# A minibinder against a PadR regulator, side chain by side chain

A tryptophan on a β-strand is the landmark of this site, with a glycine- and proline-containing loop on one side and tyrosine-bearing helices on the other. The target is a PadR N-terminal domain-containing transcription regulator from Actinomycetes, and the binder is a helical, 94-residue minibinder. All structures and binding effects here are predictions, and experiments might show otherwise.

Target sequence: MSEPSEAEWLRGALPFLALLTLRDGALHGYAIAQRLEELSLFGLKVGTLYPVLNRLESQDLVRAEWVAGDGGPGRKQYALTDAGRTRLDSMSDAWGDFASRMAAAIAPTTTRSTR

Starting binder: PPPLSRAEARYLLRALRRSPLPEVREFFRESDDEDLMRAATEADFSGFSSETIEGMMARLADFAEETEDERAAELAERFFELAYEELKRRRRAA

Folding the sequences together gives this model.
């Protein structure tokens, strides 16, 4: 269960996280929501995900298409565009650098001292 | 989330069936009215397969993003959440 401060961070990171779920292939919107929930990214209302996906589509970072279902109505599938993959790679690198600097800043200045 | 009232469900279904988005309009016109009402007002999706519920969710999301009717958009988001909770319930029972 997410703490209130974690929910604020997740809301800001949601565009990046949505792109990240699509790294290994196209997914339906429900599957994207499931992936985010499995990462313990609680506090996220599924209704907030779809406006983000539509915004990413308007920015040409994802592409959405209706795909025929087996025995049922078609479902909407999302996939990264080339621009989306480039954006994901750039954001992944930037986040890695940021996380490293945050970890260093949080660590005690005497982290090498014996206990 | 709480289910919709009957008046809310009727308002939403009317808006969905008049949507300019063909995928939305056709789905909700072709789906059984009583099954849709039970799903919206009682969270009883027994008339729909999981695949159909997934398709319904995508259509509700598209409708909520595209419509200028804020009341209908809010109701669509609530119906969407009911559908999502149902899929999660089915997944746990499998």
């Amino acid at each position: 269960m997410s703490e209130p401060s974690e929910a604020e961070w997740l809301r800001g990171a949601l565009p990046f996280l949505a792109l990240l779920t699509l790294r290994d292939g196209a997914l339906h919107g429900y599957a994207i929501a499931q992936r985010l929930e499995e990462l313990s990214l609680f506090g996220l209302k599924v209704g907030t995900l779809y406006p983000v996906l539509n915004r990413l589509e308007s920015q040409d970072l994802v592409r959405a298409e209706w795909v025929a279902g087996d025995g049922g109505p078609g479902r909407k599938q999302y996939a990264l565009t080339d621009a989306g993959r480039t954006r994901l790679d750039s954001m992944s690198d930037a986040w890695g650098d940021f996380a490293s600097r945050m970890a260093a800043a949080i660590a005690p200045t005497t982290t090498r001292s014996t206990r | 989330p709480p289910p919709l009232s009957r008046a809310e469900a009727r308002y939403l279904l009317r808006a969905l069936r008049r949507s300019p988005l063909p995928e939305v309009r056709e789905f909700f016109r072709e789906s059984d009215d009583e099954d849709l009402m039970r799903a919206a007002t009682e969270a009883d999706f027994s008339g729909f397969s999981s695949e159909t519920i997934e398709g319904m969710m995508a259509r509700l999301a598209d409708f909520a993003e595209e419509t200028e009717d804020e009341r209908a958009a809010e109701l669509a988001e609530r119906f969407f959440e009911l559908a999502y909770e149902e899929l999660k319930r089915r997944r746990r029972a499998a």

At the outset, binder helix 4 runs across the site, meeting the target's Trp66, Tyr30, Tyr50, Arg75 and Lys76. Helix 2 reaches target Trp66 and Pro73, while helix 5 lies against target Tyr30, Glu37 and Val46. Each trial mutates the best design so far, the incumbent, and is judged against it.

## Around Trp66 and the neighbouring helices

Trial 1 pairs Ala58Val with Glu65Leu, and predicted affinity stands below that of the incumbent. Binder Ala58 rests against target Trp66, and Glu65 against target Asn54. Both replacements are hydrophobic, and valine suits a helix less well than alanine, but the variant cannot be placed reliably, so the cause stays open.

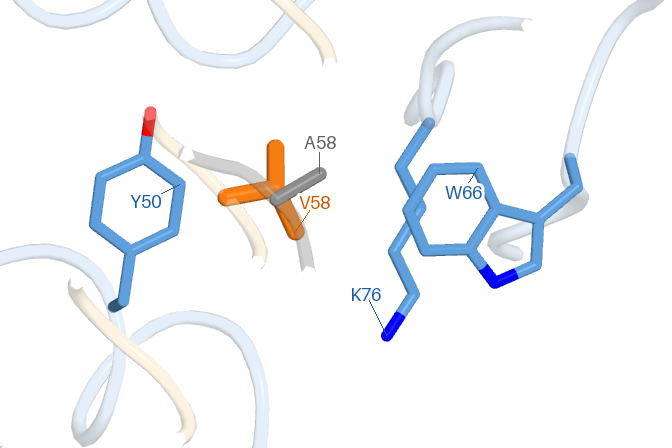
Ala58Val near target Tyr50, Trp66 and Lys76, with the old side chain gray, the new one orange and target residues blue. Throughout, dashed lines are the polar contacts of just the one model drawn; the text follows the consensus of the predictions, so the two can differ.

Under Glu23Ile, trial 2, modelled affinity moves downward. The glutamate, on binder helix 2, lies against target Trp66. No dependable binding geometry emerges for isoleucine, whose shorter, branched side chain may fit the ring poorly.

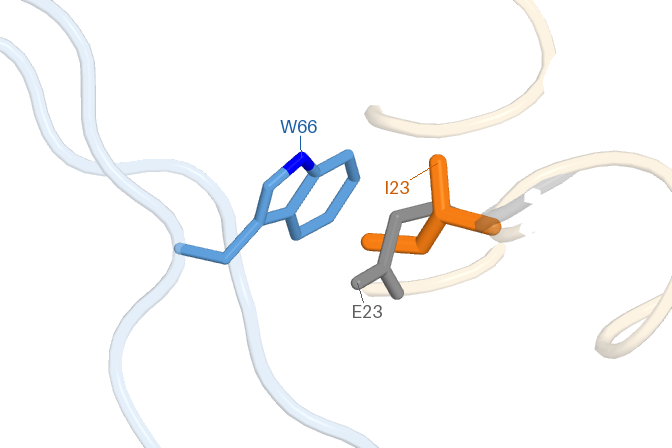
Glu23Ile beside target Trp66, with the variant laid onto the earlier pose.

Trial 3 sets Glu54Gln and Tyr84Phe against the incumbent, and the predicted advantage goes to the incumbent. Binder Glu54 forms a salt bridge with target Arg75, and Tyr84 hydrogen-bonds to target Glu37. The mutations preserve shape while removing the charge and hydroxyl those bonds use. Either loss could matter, though the variant's position is uncertain.

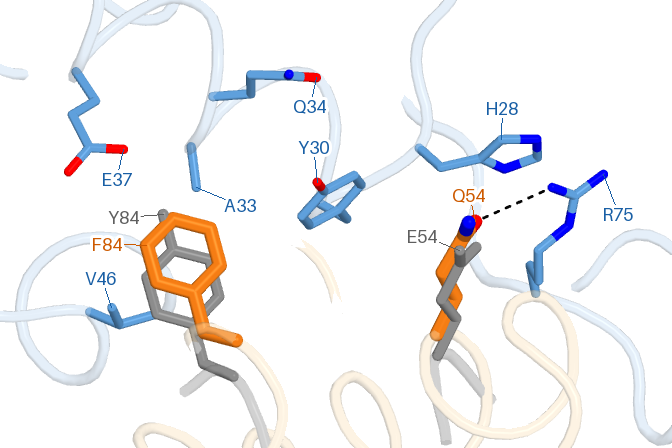
Tyr84Phe and Glu54Gln among target residues including Tyr30, Glu37 and Arg75.

With Ala58Leu and Glu65Phe in trial 4, the binder is predicted to underperform the incumbent. Still larger hydrophobic groups replace the residues facing target Trp66 and Asn54, and again no trustworthy complex results. Adding nonpolar bulk at both positions together seems unhelpful.

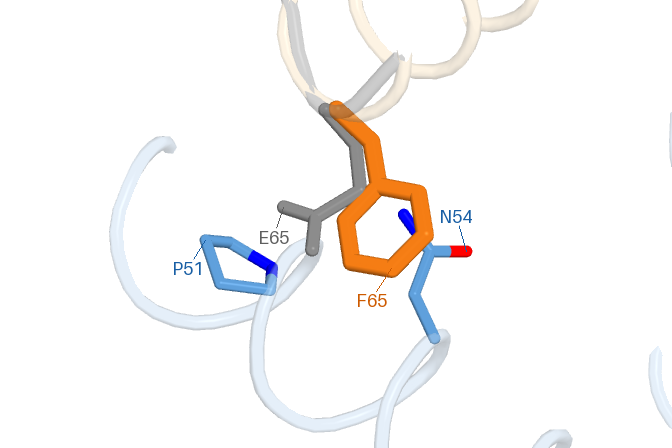
Glu65Phe near target Pro51 and Asn54, superimposed on the earlier pose.

Computed affinity after Glu23Tyr, trial 5, stands about level with that of the incumbent, which is retained. Tyrosine leans on target Trp66 as glutamate does. Taken with the isoleucine result, this suggests that reach or shape matters more here than charge.

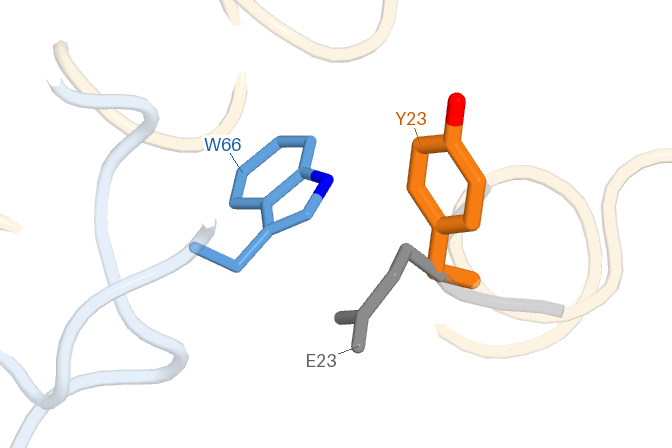
Glu23Tyr beside target Trp66.

## The Pro73 loop and the Glu37 edge

Under Phe27Val in trial 6, expected affinity falls. The binder's phenylalanine sits against target Pro73, a familiar pairing of aromatic and proline rings. Valine removes the ring and puts a β-branch into helix 2, but without a credible bound arrangement those effects cannot be separated.

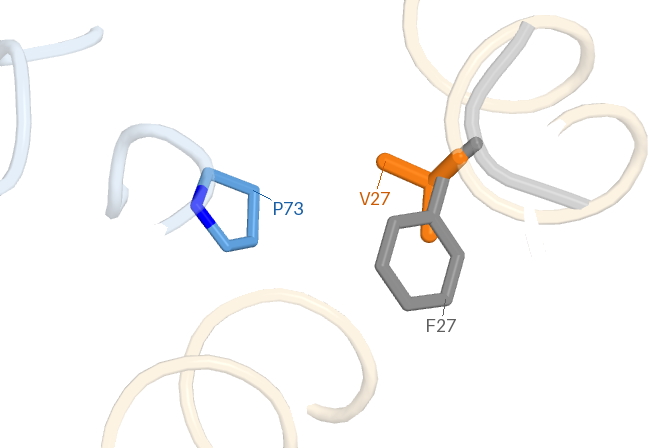
Phe27Val next to target Pro73, overlaid on the earlier pose.

Trial 7 compares Arg59Gly plus Lys88Phe with the incumbent, and predicted binding favors the incumbent. Binder Arg59 lies along target Trp66 and hydrogen-bonds to the backbone of Gly74, while binder Lys88 forms a salt bridge with target Glu37. The variant's placement is unresolved, but neither new side chain could supply those polar bonds.

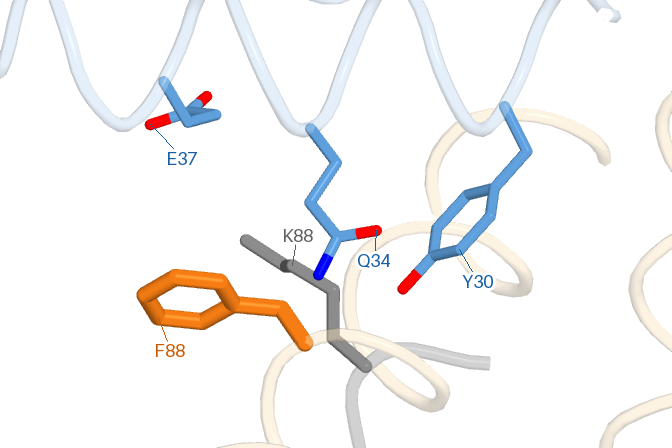
Lys88Phe near target Tyr30, Gln34 and Glu37.

Given Phe27Gly and Glu51Asp in trial 8, the binder is predicted to outperform the incumbent by a wide margin. Binder Glu51 only grazes the target loop and Arg75, whereas the shorter Asp51 settles against Arg75 in a salt bridge. Gly27 keeps just a glancing contact with target Gly72 and Pro73.

Binder Phe28 now meets Pro73, and binder Ser31 and Thr52 hydrogen-bond to the target backbone at Gly71 and Asp70, respectively. In exchange, Ala58 leaves target Trp66 and Asp62 loses its salt bridge to target Lys76. Removing the ring may let the loop nestle differently, but neither mutation can be credited alone. Both carry forward in the new incumbent.

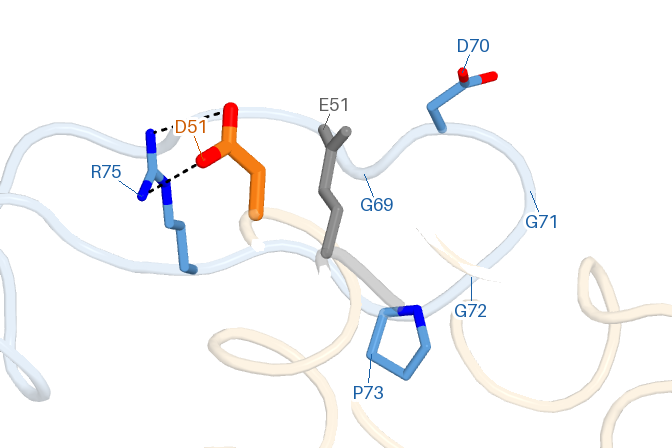
Glu51Asp beside target Arg75 and the stretch from Gly69 to Pro73.

Predicted affinity after Lys88Tyr, trial 9, stands far below that of the new incumbent. By now binder Lys88 merely brushes target Tyr30 and Glu37, and the variant has no reliable docking, so the contacts do not explain so large a loss.

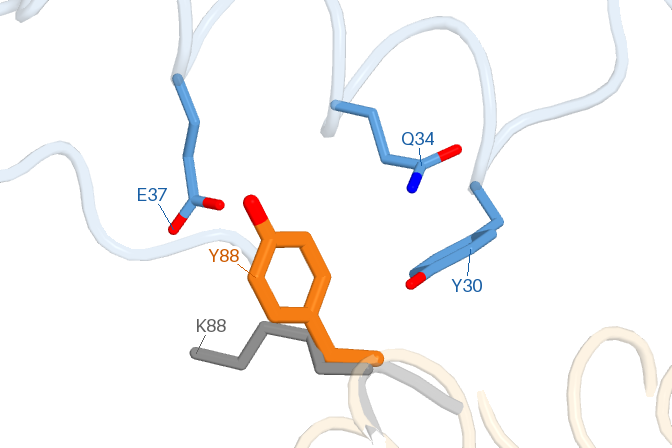
Lys88Tyr near target Tyr30, Gln34 and Glu37, laid onto the earlier pose.

Under Phe48Trp, trial 10, modelled affinity drops steeply. Phe48 sits in a binder loop and scarcely reaches target Gly71. The larger indole might disturb that loop or crowd the target's, although there is no convincing complex to check this against.

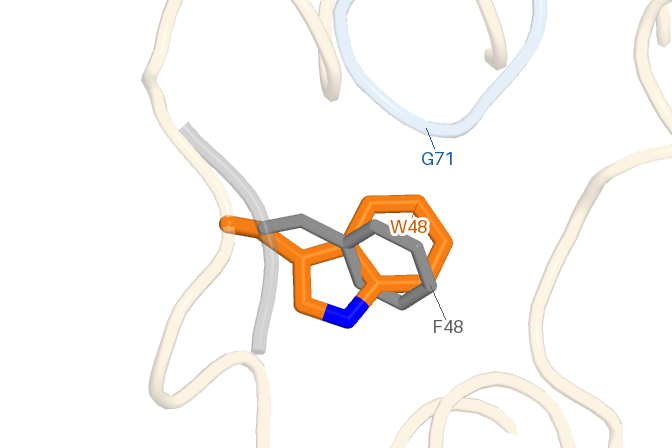
Phe48Trp by target Gly71, superimposed on the earlier pose.

## Helix 4 over Tyr50 and Lys76

Trial 11 matches Thr52Gly and Ala61Glu against the incumbent, with a large predicted advantage to the incumbent. Binder Thr52 bonds to the backbone of target Asp70 and touches Gly72, while binder Ala61 fits against target Tyr50. The variant cannot be positioned with confidence. Glycine may loosen the hold on the loop, and glutamate may be too large and polar for alanine's place.

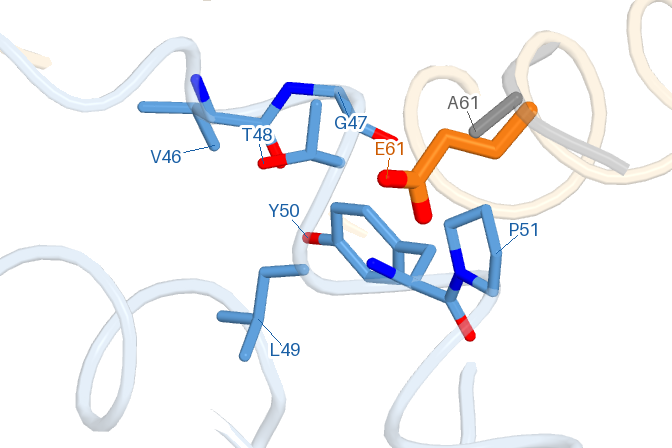
Ala61Glu facing target Val46 through Pro51, overlaid on the earlier pose.

With Ala58Asp in trial 12, the binder is predicted to outperform the incumbent greatly. Alanine here touches target Tyr50; aspartate instead contacts target Trp66 and Lys76 and hydrogen-bonds to the Lys76 backbone. A short carboxylate is a good acceptor for an exposed strand NH, which plausibly anchors the helix.

Binder Asp62 regains its salt bridge to Lys76, Met57 reaches target Tyr50, and Glu30 meets target Pro73. The loop contacts that binder Phe28, Ser31 and Thr52 gained in trial 8 disappear. This variant becomes the incumbent.

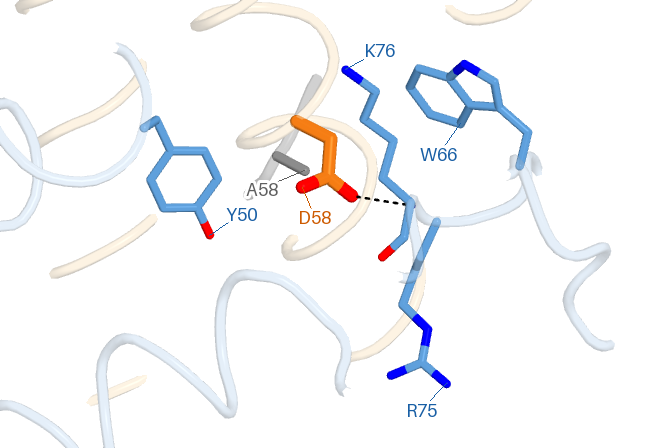
Ala58Asp among target Tyr50, Trp66, Arg75 and Lys76.

Computed affinity after Asp58Gln and Phe80Trp, trial 13, stands far below the incumbent's. Gln58 still touches target Trp66 and Lys76 but trades the backbone hydrogen bond for one to target Tyr78. Trp80 keeps target Val46 and Tyr50 while losing Gly47, and binder Met57 also leaves Tyr50. The missing backbone bond is a tempting explanation, but the larger ring may share the blame.

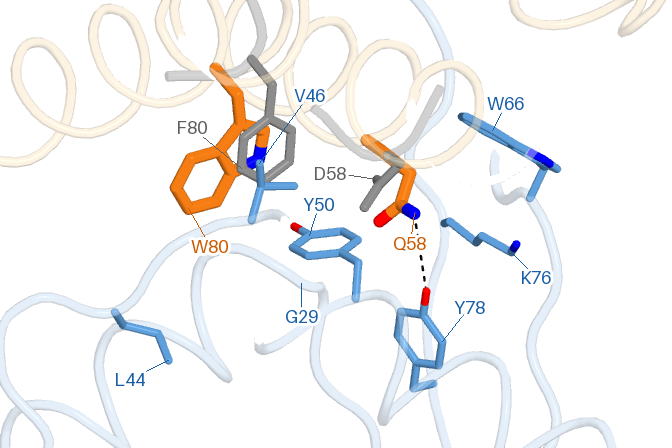
Asp58Gln and Phe80Trp with target residues including Val46, Tyr50, Trp66, Lys76 and Tyr78.

## Around Tyr30, Val46 and Arg75

Under Tyr84Asp in trial 14, predicted affinity moves sharply downward. The binder's tyrosine spans target Tyr30 and Val46 and hydrogen-bonds to Glu37. Aspartate bonds to Tyr30, but gives up the ring's packing and brings a negative charge close to Glu37. The binder shifts on the target, consistent with repulsion and lost surface contact.

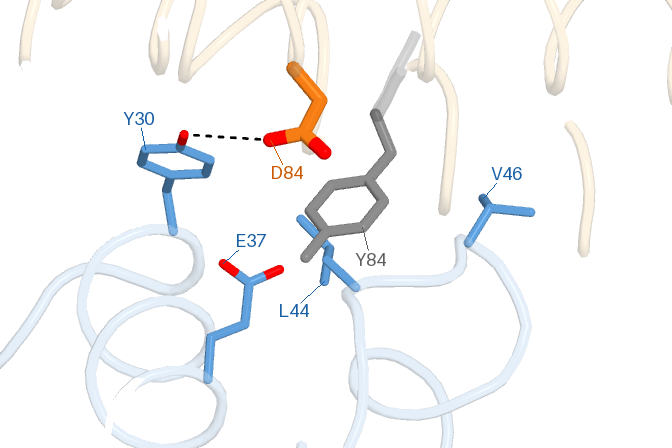
Tyr84Asp near target Tyr30, Glu37, Leu44 and Val46.

Trial 15 sets Glu54Asn and Lys88Tyr against the incumbent, and modelled binding strongly favors the incumbent. Asn54 stays against target Tyr30 and Arg75 without the salt bridge, Tyr88 only skims the target, and binder Arg91 loses its bridge to target Glu38. Since Lys88Tyr alone is costly in trial 9, the loss cannot be pinned on position 54.

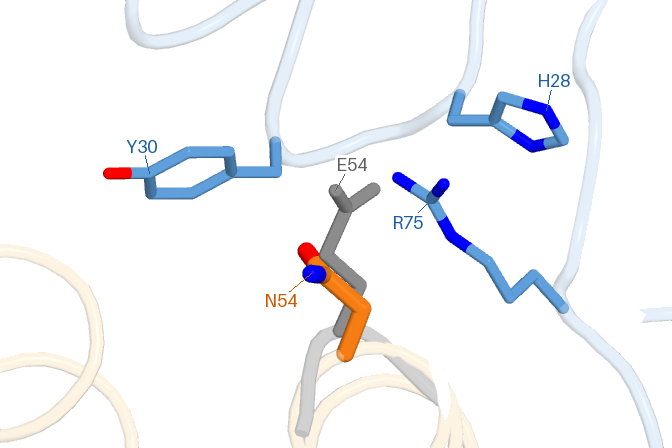
Glu54Asn beside target His28, Tyr30 and Arg75.

With Phe80Leu in trial 16, the binder is predicted to perform much like the incumbent, which stays. Leucine loses target Gly47 but still covers Val46 and Tyr50. Elsewhere gains and losses may balance: binder Glu81, for instance, bonds to the Val46 backbone as Arg91 releases target Glu38. An aromatic ring appears optional here.

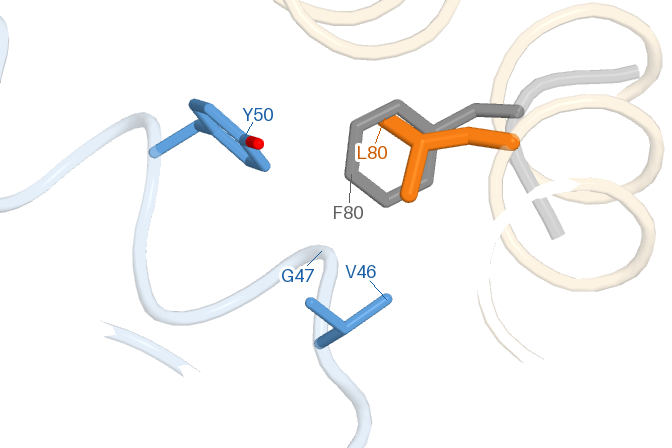
Phe80Leu facing target Val46, Gly47 and Tyr50.

Expected affinity after Tyr84Arg, trial 17, stands far below that of the incumbent. Arginine forms a salt bridge with target Glu37 and bonds to the backbone of target Leu44, yet no longer lies against Tyr30 and Val46. With either charge faring badly, the ring's packing seems hard to replace with polar bonds.

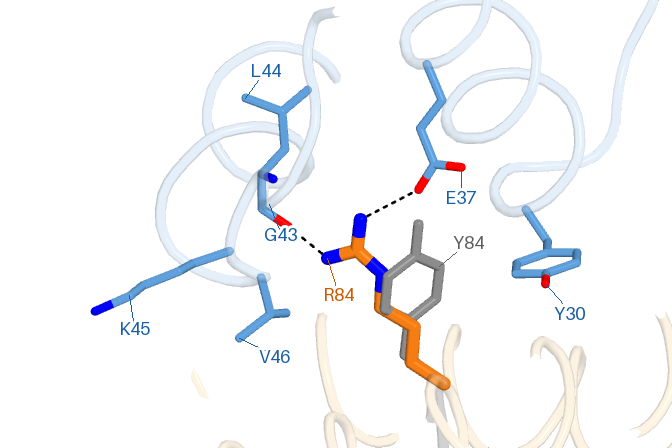
Tyr84Arg among target residues including Tyr30, Glu37, Leu44 and Val46.

Under Asp51Asn, trial 18, computed affinity hardly moves, and aspartate is kept. Asparagine remains against target Arg75, with a hydrogen bond in place of the salt bridge. A short side chain offering an oxygen may be enough, even without a charge.

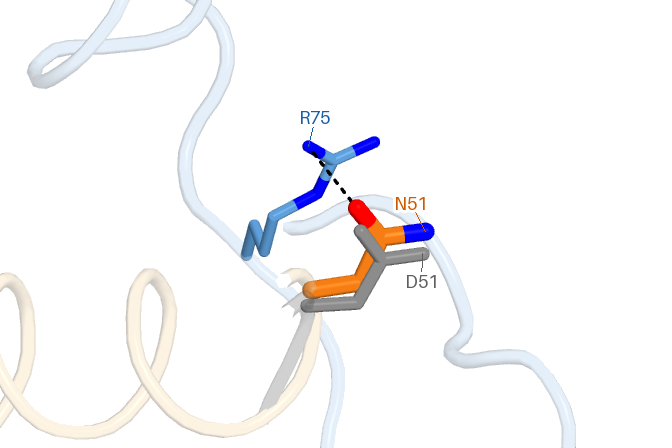
Asp51Asn beside target Arg75.

Trial 19 compares Leu87Tyr with the incumbent, and the predicted advantage lies heavily with the incumbent. Binder Leu87 nestles against target Tyr30. A longer, rigid ring may not fit there, though the variant yields no dependable structure to confirm it.

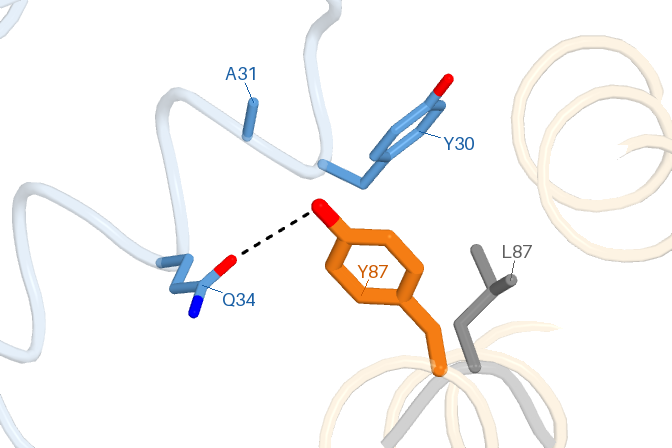
Leu87Tyr near target Tyr30, Ala31 and Gln34, laid onto the earlier pose.

## The whole interface

The best design is that of trial 12, carrying Phe27Gly, Glu51Asp and Ala58Asp. It is predicted to bind far better than the start, and its interface is modelled with confidence.

Final binder: PPPLSRAEARYLLRALRRSPLPEVREGFRESDDEDLMRAATEADFSGFSSDTIEGMMDRLADFAEETEDERAAELAERFFELAYEELKRRRRAA

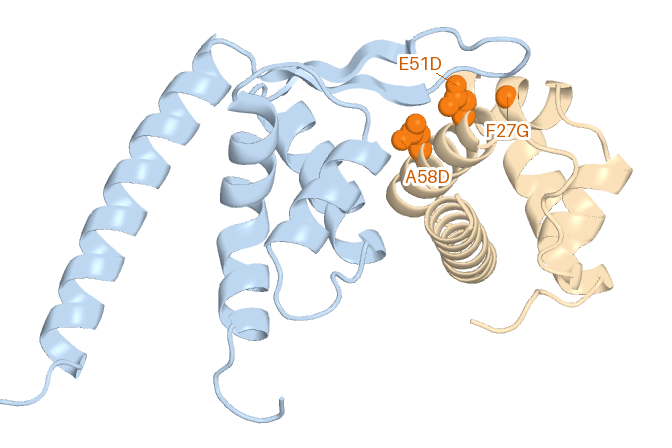
The whole final complex, with the target pale blue, the binder pale orange and side chains that differ from the start as orange spheres.

The predictions favor a binder whose helix 4 presents short polar side chains to the target's Arg75–Lys76 strand. Aspartate at 58, bonded to the backbone, has the clearest support, and position 51 accepts aspartate or asparagine. Binder Glu54, Arg59 and a small Ala61 look worth keeping, as does Gly27, although that evidence comes from paired mutations.

On helix 5, the predictions favor tyrosine at 84, leucine at 87, and phenylalanine or leucine at 80, together covering target Tyr30, Val46 and Tyr50. They argue against a charged residue at binder position 84, tyrosine at 87 or 88, tryptophan at 48, and the β-branched residues tried at 23 and 27.